# An antibody Fv against the molybdopterin synthase sulfur carrier subunit

The target, the molybdopterin synthase sulfur carrier subunit from an unclassified Planctomycetota bacterium (possibly one domain of it): MRLTVTLDVLLFAGVRQAAGSDRISLDVPEPVTIGSLRGALAERLPKVADLIQVAMFAIGTEYADDDTVVPAGSTVACIPPVSGG

The starting Fv, numbered sequentially along each chain: VH: EVQLVESGGGVVQPGRSLRLSCAASEFNFRFSEMHWVRQAPGKGLEWVALIIPRRGLKYYADSVKGRFTISRDNSKNTLYLQMNSLRAEDTAVYYCARYEVIIGEFIYYMAVWGQGTTVTVSS VL: EIVMTQSPAFMSATPGDKVNISCKASQDIEKTLNWYQQKPGEAAIFIIQEASKLGPGISPRFSGSGYGTDFTLTINNIESEDAAYYFCLQEGKGSSTFGGGTKVEIK

Predicted starting complex, target first:
């Protein structure tokens, strides 16, 4: 039985370059917060884990803090700093 | 619409300090990546500093590192640039700028610039 | 630090002309180059992202090209309102650096 949700994460800048794609799908255990999603993404993309730690995340078009719960089926964006990379 | 208004410029002697302010009208300021950019008389633009929302990380141009400090007060929607040990070459119009992201189109840009505040460093 | 060399520094054009502005990077920046327009007495506005992607609401008369070290902004069918200062900006290599700018006048 599955206790995870699948989330699409849109990737920007250096994170997009490292992934070789503008998006990635993650299966993340419930409950999903931006903080747990950040951790899961960093594990999936270890070469840019430091950049992911300082990136902003948005659910749809709304920026969110690490403690924000992410609804199942949401699209999330990982937006690292432009020049810090 | 976001509006940015710089203030705090003036005429000062070398070695002195000034603090620039940038007042923003947008309520989501705390999530915004903010920049300072300057333009010396008759010269091109020079990027000075940025501050990102997460963890308060800051990056500086080599020309100002160690002398300038960028900071923000999210409760006042205000960006600051503390400029210490000013030199003649710091003479410029200083602009603040906000980066915006259009998520569906994967676009980043400096969307909004202020009108600038003038700093003159001379004896 | 990456030096951006922009040319020409100044040009005069006639309405309807095609205008090219060049930026050259001192080292390979792939396509991490943006273009901006600044009209006299105004804040700068964004035109082109990552060498070639047109900004929102920007006239399709503007286009950009380039990769690596050589980049070009093209203005087709130039109009009197295009008189402005144009500059490139390199980002994402530890710090940002601007080109020296090109002042475009319309006769």

All structures and binding effects here are model predictions, and experiments might show something different.

## The heavy-chain loops around target Phe12 and Val82

The first candidate, VH Tyr99→Asn/Phe106→Leu, reduced predicted binding. Tyr99 had rested against target Val82, and Phe106 against target Leu10, Phe12 and Asp22. Their smaller replacements only grazed the surface, and VH Val101 and Ile103 also lost target Phe12. Thinner hydrophobic packing probably cost more than a new contact between VH Tyr109 and target Val82 returned.

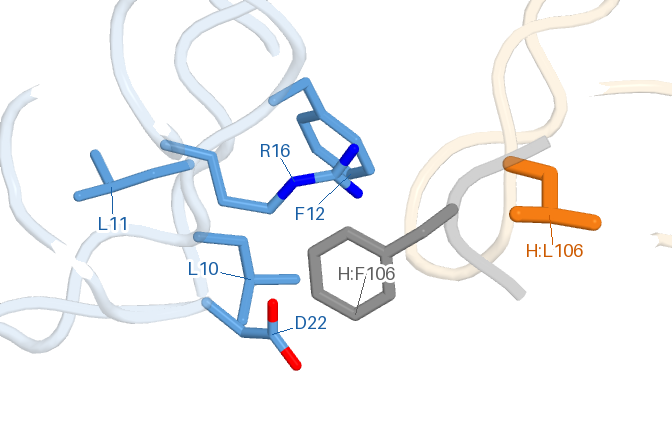
VH Phe106→Leu near target Leu10, Phe12 and Asp22, with the old side chain gray, the new one orange and target residues blue. Each close-up shows one of several predicted models, with close polar atoms joined by dashes; the text goes by what most predictions agree on, which may be fewer bonds.

With VH Glu33→Ile/His35→Ser and VL Glu30→His, predicted binding was greatly reduced. The model could not place the Fv reliably, so the cause is uncertain. Glu33 had the most to lose, having touched target Pro81 and hydrogen-bonded to the Val82 backbone, while the other positions made little or no contact.

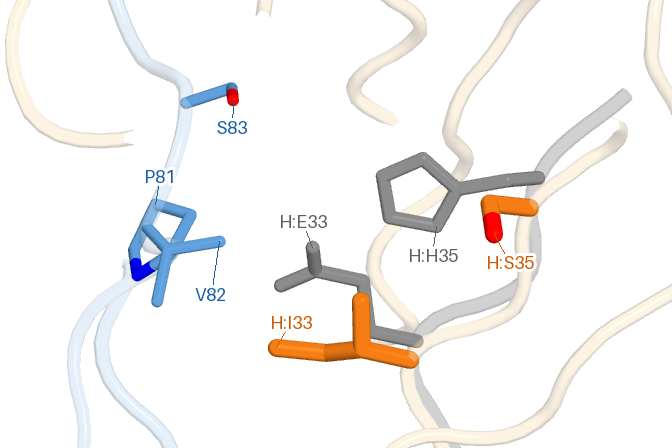
VH Glu33→Ile/His35→Ser near target Pro81, Val82 and Ser83.

VH Phe31→Pro/Ile52→Arg/Phe106→Leu was expected to reduce affinity sharply. Again no dependable binding mode emerged. Phe31 had covered target Met56, Tyr63 and Asp65, and Ile52 had met target Val54 and Pro81. Removing aromatic rings while putting a charge against nonpolar residues may have been too disruptive.

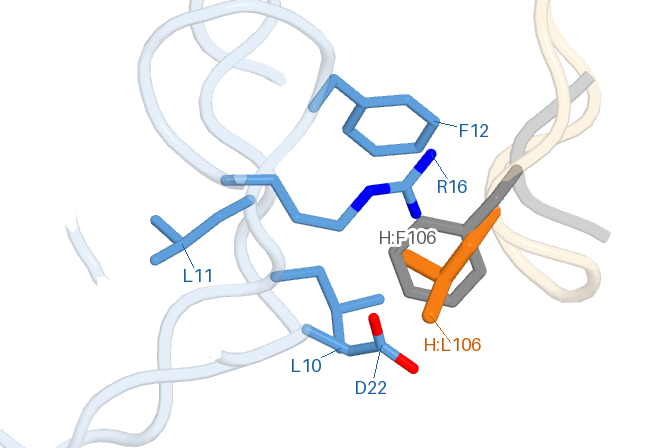
VH Phe106→Leu near target Leu10, Phe12 and Asp22.

VH Tyr108→Glu with VL Thr32→Asn improved predicted binding and became the working design. Glu108 gave up tyrosine's contact with target Val82, but stayed against Phe12 and Ala13 and hydrogen-bonded to the Ala13 backbone. Asn32 formed a hydrogen bond to target Gln17, where threonine had made no steady contact. Either polar interaction could have contributed.

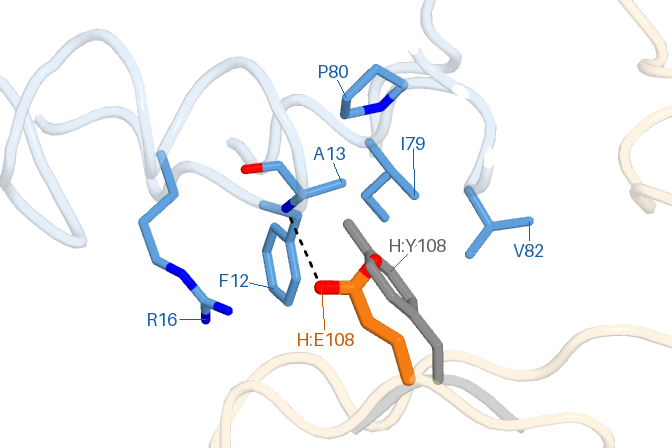
VH Tyr108→Glu near target Phe12, Ala13 and Val82.

## The acidic patch and CDR-H2

Predicted binding was reduced by VH Arg30→Glu with VL Gly92→Pro. Arg30's salt bridge to target Asp65 vanished, as did VH Phe31's contact with that residue. Gly92 had made a backbone-to-backbone hydrogen bond with target Val82, which proline, lacking an amide hydrogen and much less flexible, did not keep. Both losses were plausible causes.

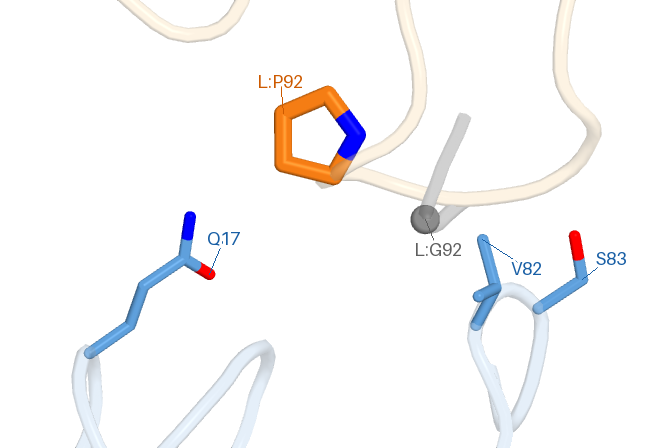
VL Gly92→Pro near target Gln17, Val82 and Ser83.

The next candidate, VH Ile52→Val/Phe106→Tyr, was expected to reduce affinity. The shorter valine still reached target Pro81 but no longer Val54. Tyr106 kept phenylalanine's partners without gaining a hydrogen bond, and VH Glu108 stopped packing against target Ala13. The interface seemed to lose coverage with nothing in exchange.

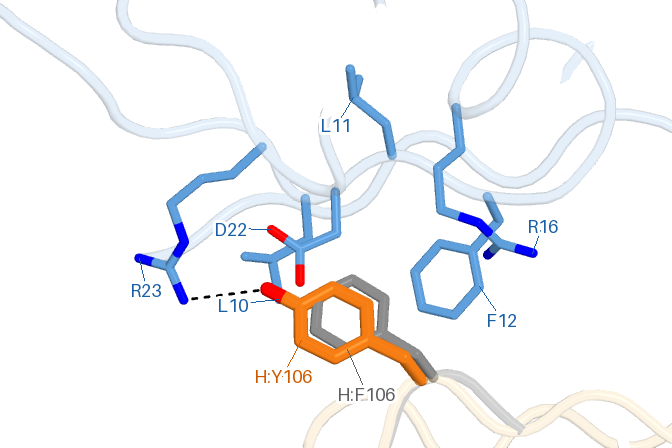
VH Phe106→Tyr near target Leu10, Phe12 and Asp22.

For VH Arg54→Glu/Phe106→Glu, the drop in predicted binding was large. Despite lying near the positive target Arg38, Arg54 had formed a salt bridge with target Asp66, hydrogen-bonded to the Gln53 backbone and leaned on Val54. Glu54 touched only target Met56. Glu106 gained a salt bridge to target Arg23, but placed a carboxylate beside Leu10, Phe12 and the acidic Asp22, probably a poor setting for it.

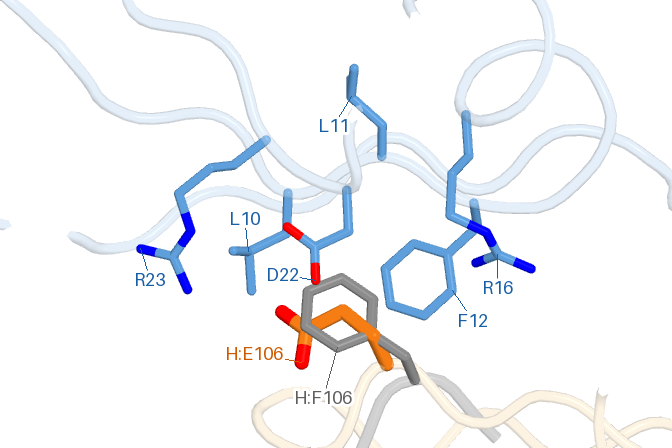
VH Phe106→Glu near target Leu10, Phe12, Asp22 and Arg23.

## CDR-H3 and the target's strands

VH Leu50→Phe/Ile103→Asn with VL Ser96→Ala reduced predicted binding. Ile103 had nestled among target Phe12, Thr61, Ala77 and Ile79, whereas the polar asparagine found no steady partner. The Fv shifted, and VH Val101 lost target Phe12 and Ile79. Phe50 did settle against target Ser83, which Ser96 had only brushed, but that apparently could not offset the lost hydrophobic contacts.

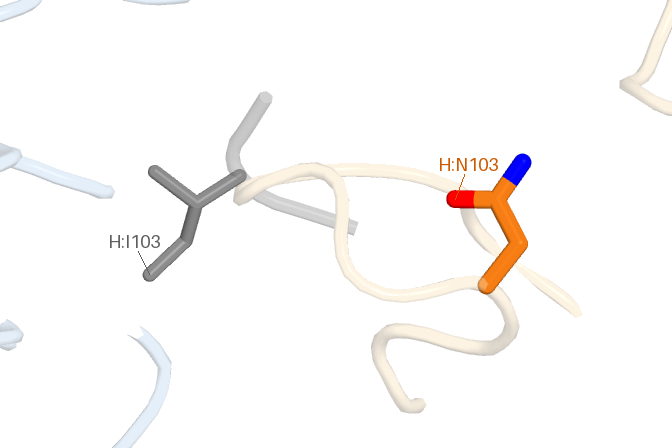
VH Ile103→Asn, with the old binder overlaid on the new pose and no target residue close enough to draw.

VH Phe106→Tyr/Glu108→Arg with VL Asn32→Thr was expected to reduce affinity greatly. Arg108 left target Phe12 and Ala13 to touch Val82 and hydrogen-bond to the Pro80 and Pro81 backbone. Thr32 lost the bond to target Gln17, and Tyr106 missed target Asp22. The new hydrogen bonds evidently did not make up for these losses.

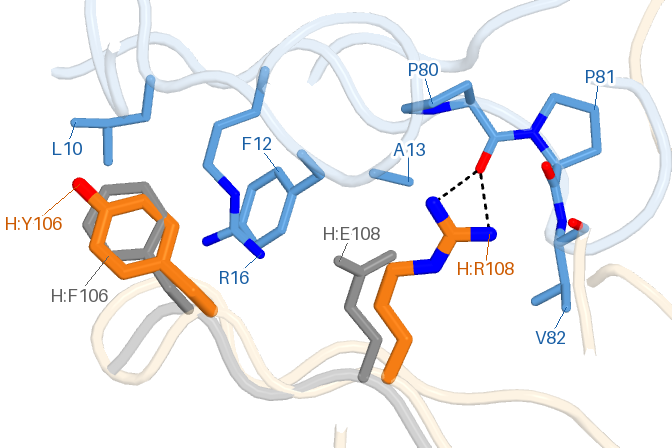
VH Phe106→Tyr/Glu108→Arg near target Phe12, Ala13, Pro80 and Pro81.

Predicted binding fell steeply with VH Glu33→Arg/Ile103→Leu. No trustworthy pose remained to compare contacts against. A long, positive side chain may not fit where Glu33 met the target Val82 backbone, though the leucine could share the blame.

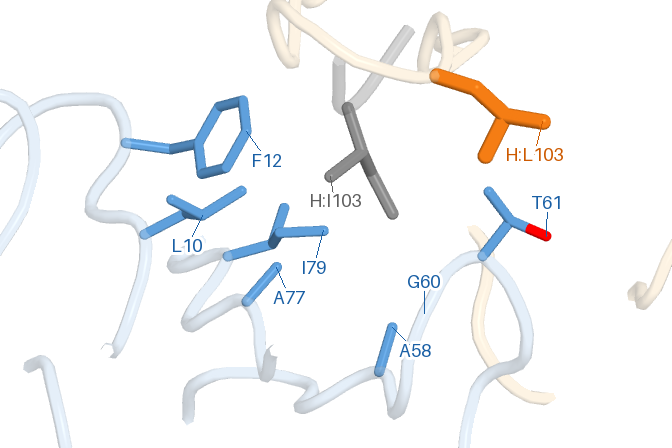
VH Ile103→Leu, overlaid on the earlier design's pose, near target Phe12, Thr61, Ala77 and Ile79.

## CDR-H1, CDR-H2 and the neighboring CDR-H3

VH Phe31→Trp/Tyr99→Ile/Ala111→Gly was expected to enhance affinity, and it became the working design. Trp31 met the same target residues as phenylalanine (Met56, Tyr63, Ala64 and Asp65), perhaps covering them more fully. Ile99 kept target Val82, and position 111 stayed out of contact. Nearby, VH Phe106 gained a backbone hydrogen bond to target Arg16, while VH Glu108 traded target Ala13 for Ile79 and Val82. No single swap could be credited.

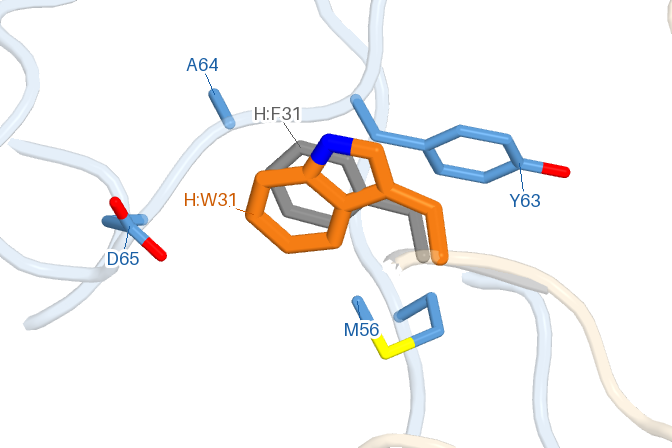
VH Phe31→Trp near target Met56, Tyr63, Ala64 and Asp65.

With VH Arg54→Trp/Leu57→Gln, predicted binding was reduced. Tryptophan lay against target Arg38 and Asp66 but supplied neither the salt bridge nor the hydrogen bond to target Gln53. Gln57 still touched target Val54. As with glutamate earlier, relieving the like-charge encounter at position 54 seemed worth less than arginine's polar bonds.

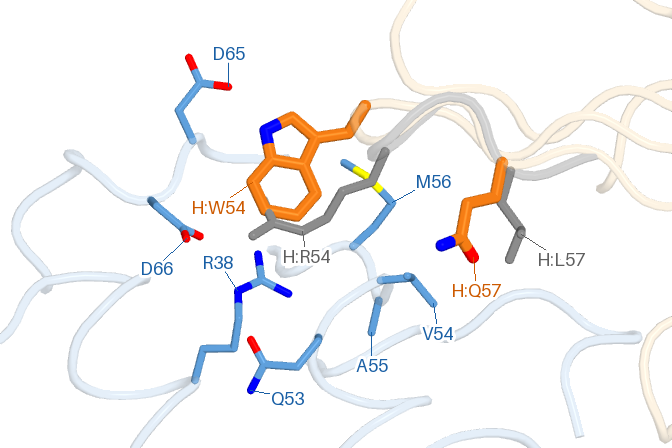
VH Arg54→Trp/Leu57→Gln near target Arg38, Gln53, Val54 and Asp66.

VH Leu57→Tyr/Ile99→Tyr improved predicted binding and was carried forward as the working design. Tyr57 kept target Val54, extended to Pro81 and hydrogen-bonded to the Ser83 backbone, a good use of a ring tipped with a hydroxyl. The restored Tyr99 still met target Val82, and VH Glu108 regained its bond to target Ala13. These gains apparently outweighed VH Trp31 losing target Met56 and VH Glu33 losing its bond to target Val82.

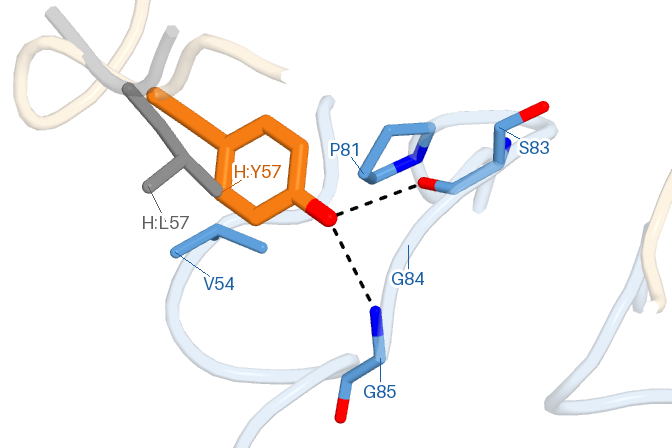
VH Leu57→Tyr near target Val54, Pro81 and Ser83.

The candidate VH Trp31→Ile/Glu33→Gln was expected to reduce affinity. Of tryptophan's partners, target Tyr63, Ala64 and Asp65, isoleucine kept only Tyr63, and the VH Arg30 salt bridge disappeared. Gln33 hydrogen-bonded to the target Val82 backbone, but VL Gly92 lost its own bond there. A broad ring at position 31 may help hold its arginine neighbor in place.

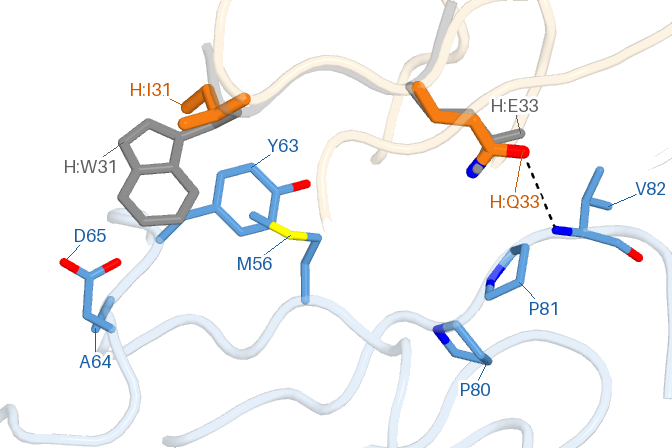
VH Trp31→Ile/Glu33→Gln near target Tyr63, Asp65 and Val82.

VH Val101→Pro/Ile103→Leu greatly reduced predicted binding. Pro101 kept target Ile79 but lost Phe12, while Leu103 retained isoleucine's partners. So small a contact change does not explain so large a drop; proline may have strained the loop.

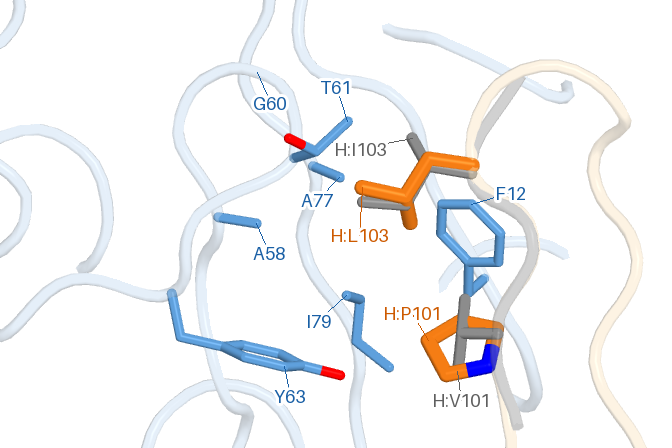
VH Val101→Pro/Ile103→Leu near target Phe12, Ala77 and Ile79.

## What this target wants from a binder

The best design carried VH Phe31→Trp/Leu57→Tyr/Tyr108→Glu/Ala111→Gly and VL Thr32→Asn. Its modelled interface was confident, and its predicted binding was greatly improved over the start.

Its sequence: VH: EVQLVESGGGVVQPGRSLRLSCAASEFNFRWSEMHWVRQAPGKGLEWVALIIPRRGYKYYADSVKGRFTISRDNSKNTLYLQMNSLRAEDTAVYYCARYEVIIGEFIEYMGVWGQGTTVTVSS VL: EIVMTQSPAFMSATPGDKVNISCKASQDIEKNLNWYQQKPGEAAIFIIQEASKLGPGISPRFSGSGYGTDFTLTINNIESEDAAYYFCLQEGKGSSTFGGGTKVEIK

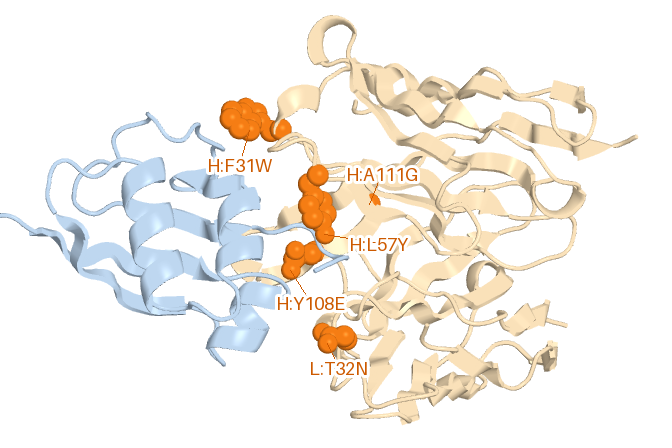
The final complex, with the target pale blue, the binder pale orange and the changed side chains as orange spheres.

Because swaps always came in groups, these preferences are inferences. The predictions favor hydrophobic CDR-H3 side chains around target Leu10, Phe12, Ala77 and Ile79, namely VH Val101, Ile103 and Phe106, with tyrosine or isoleucine at VH 99 against target Val82. They also favor a large aromatic at VH 31 over target Tyr63, and VH Ile52 and Tyr57 across target Val54 and Pro81.

The favored polar contacts are VH Arg30 and Arg54 opposite target Asp65 and Asp66, VH Glu108 at the target Ala13 backbone, and VL Asn32 at target Gln17. VL Gly92 bonds to the target Val82 backbone, and VL Glu50, never varied, pairs with target Arg16.

The predictions argue against reversing charges at VH 30, 33, 54 or 108, shrinking or adding polarity to the hydrophobic contacts in CDR-H3, and placing proline at VH 31, VH 101 or VL 92. Even conservative swaps at VH 52, 103 and 106 appeared only in candidates with reduced predicted binding.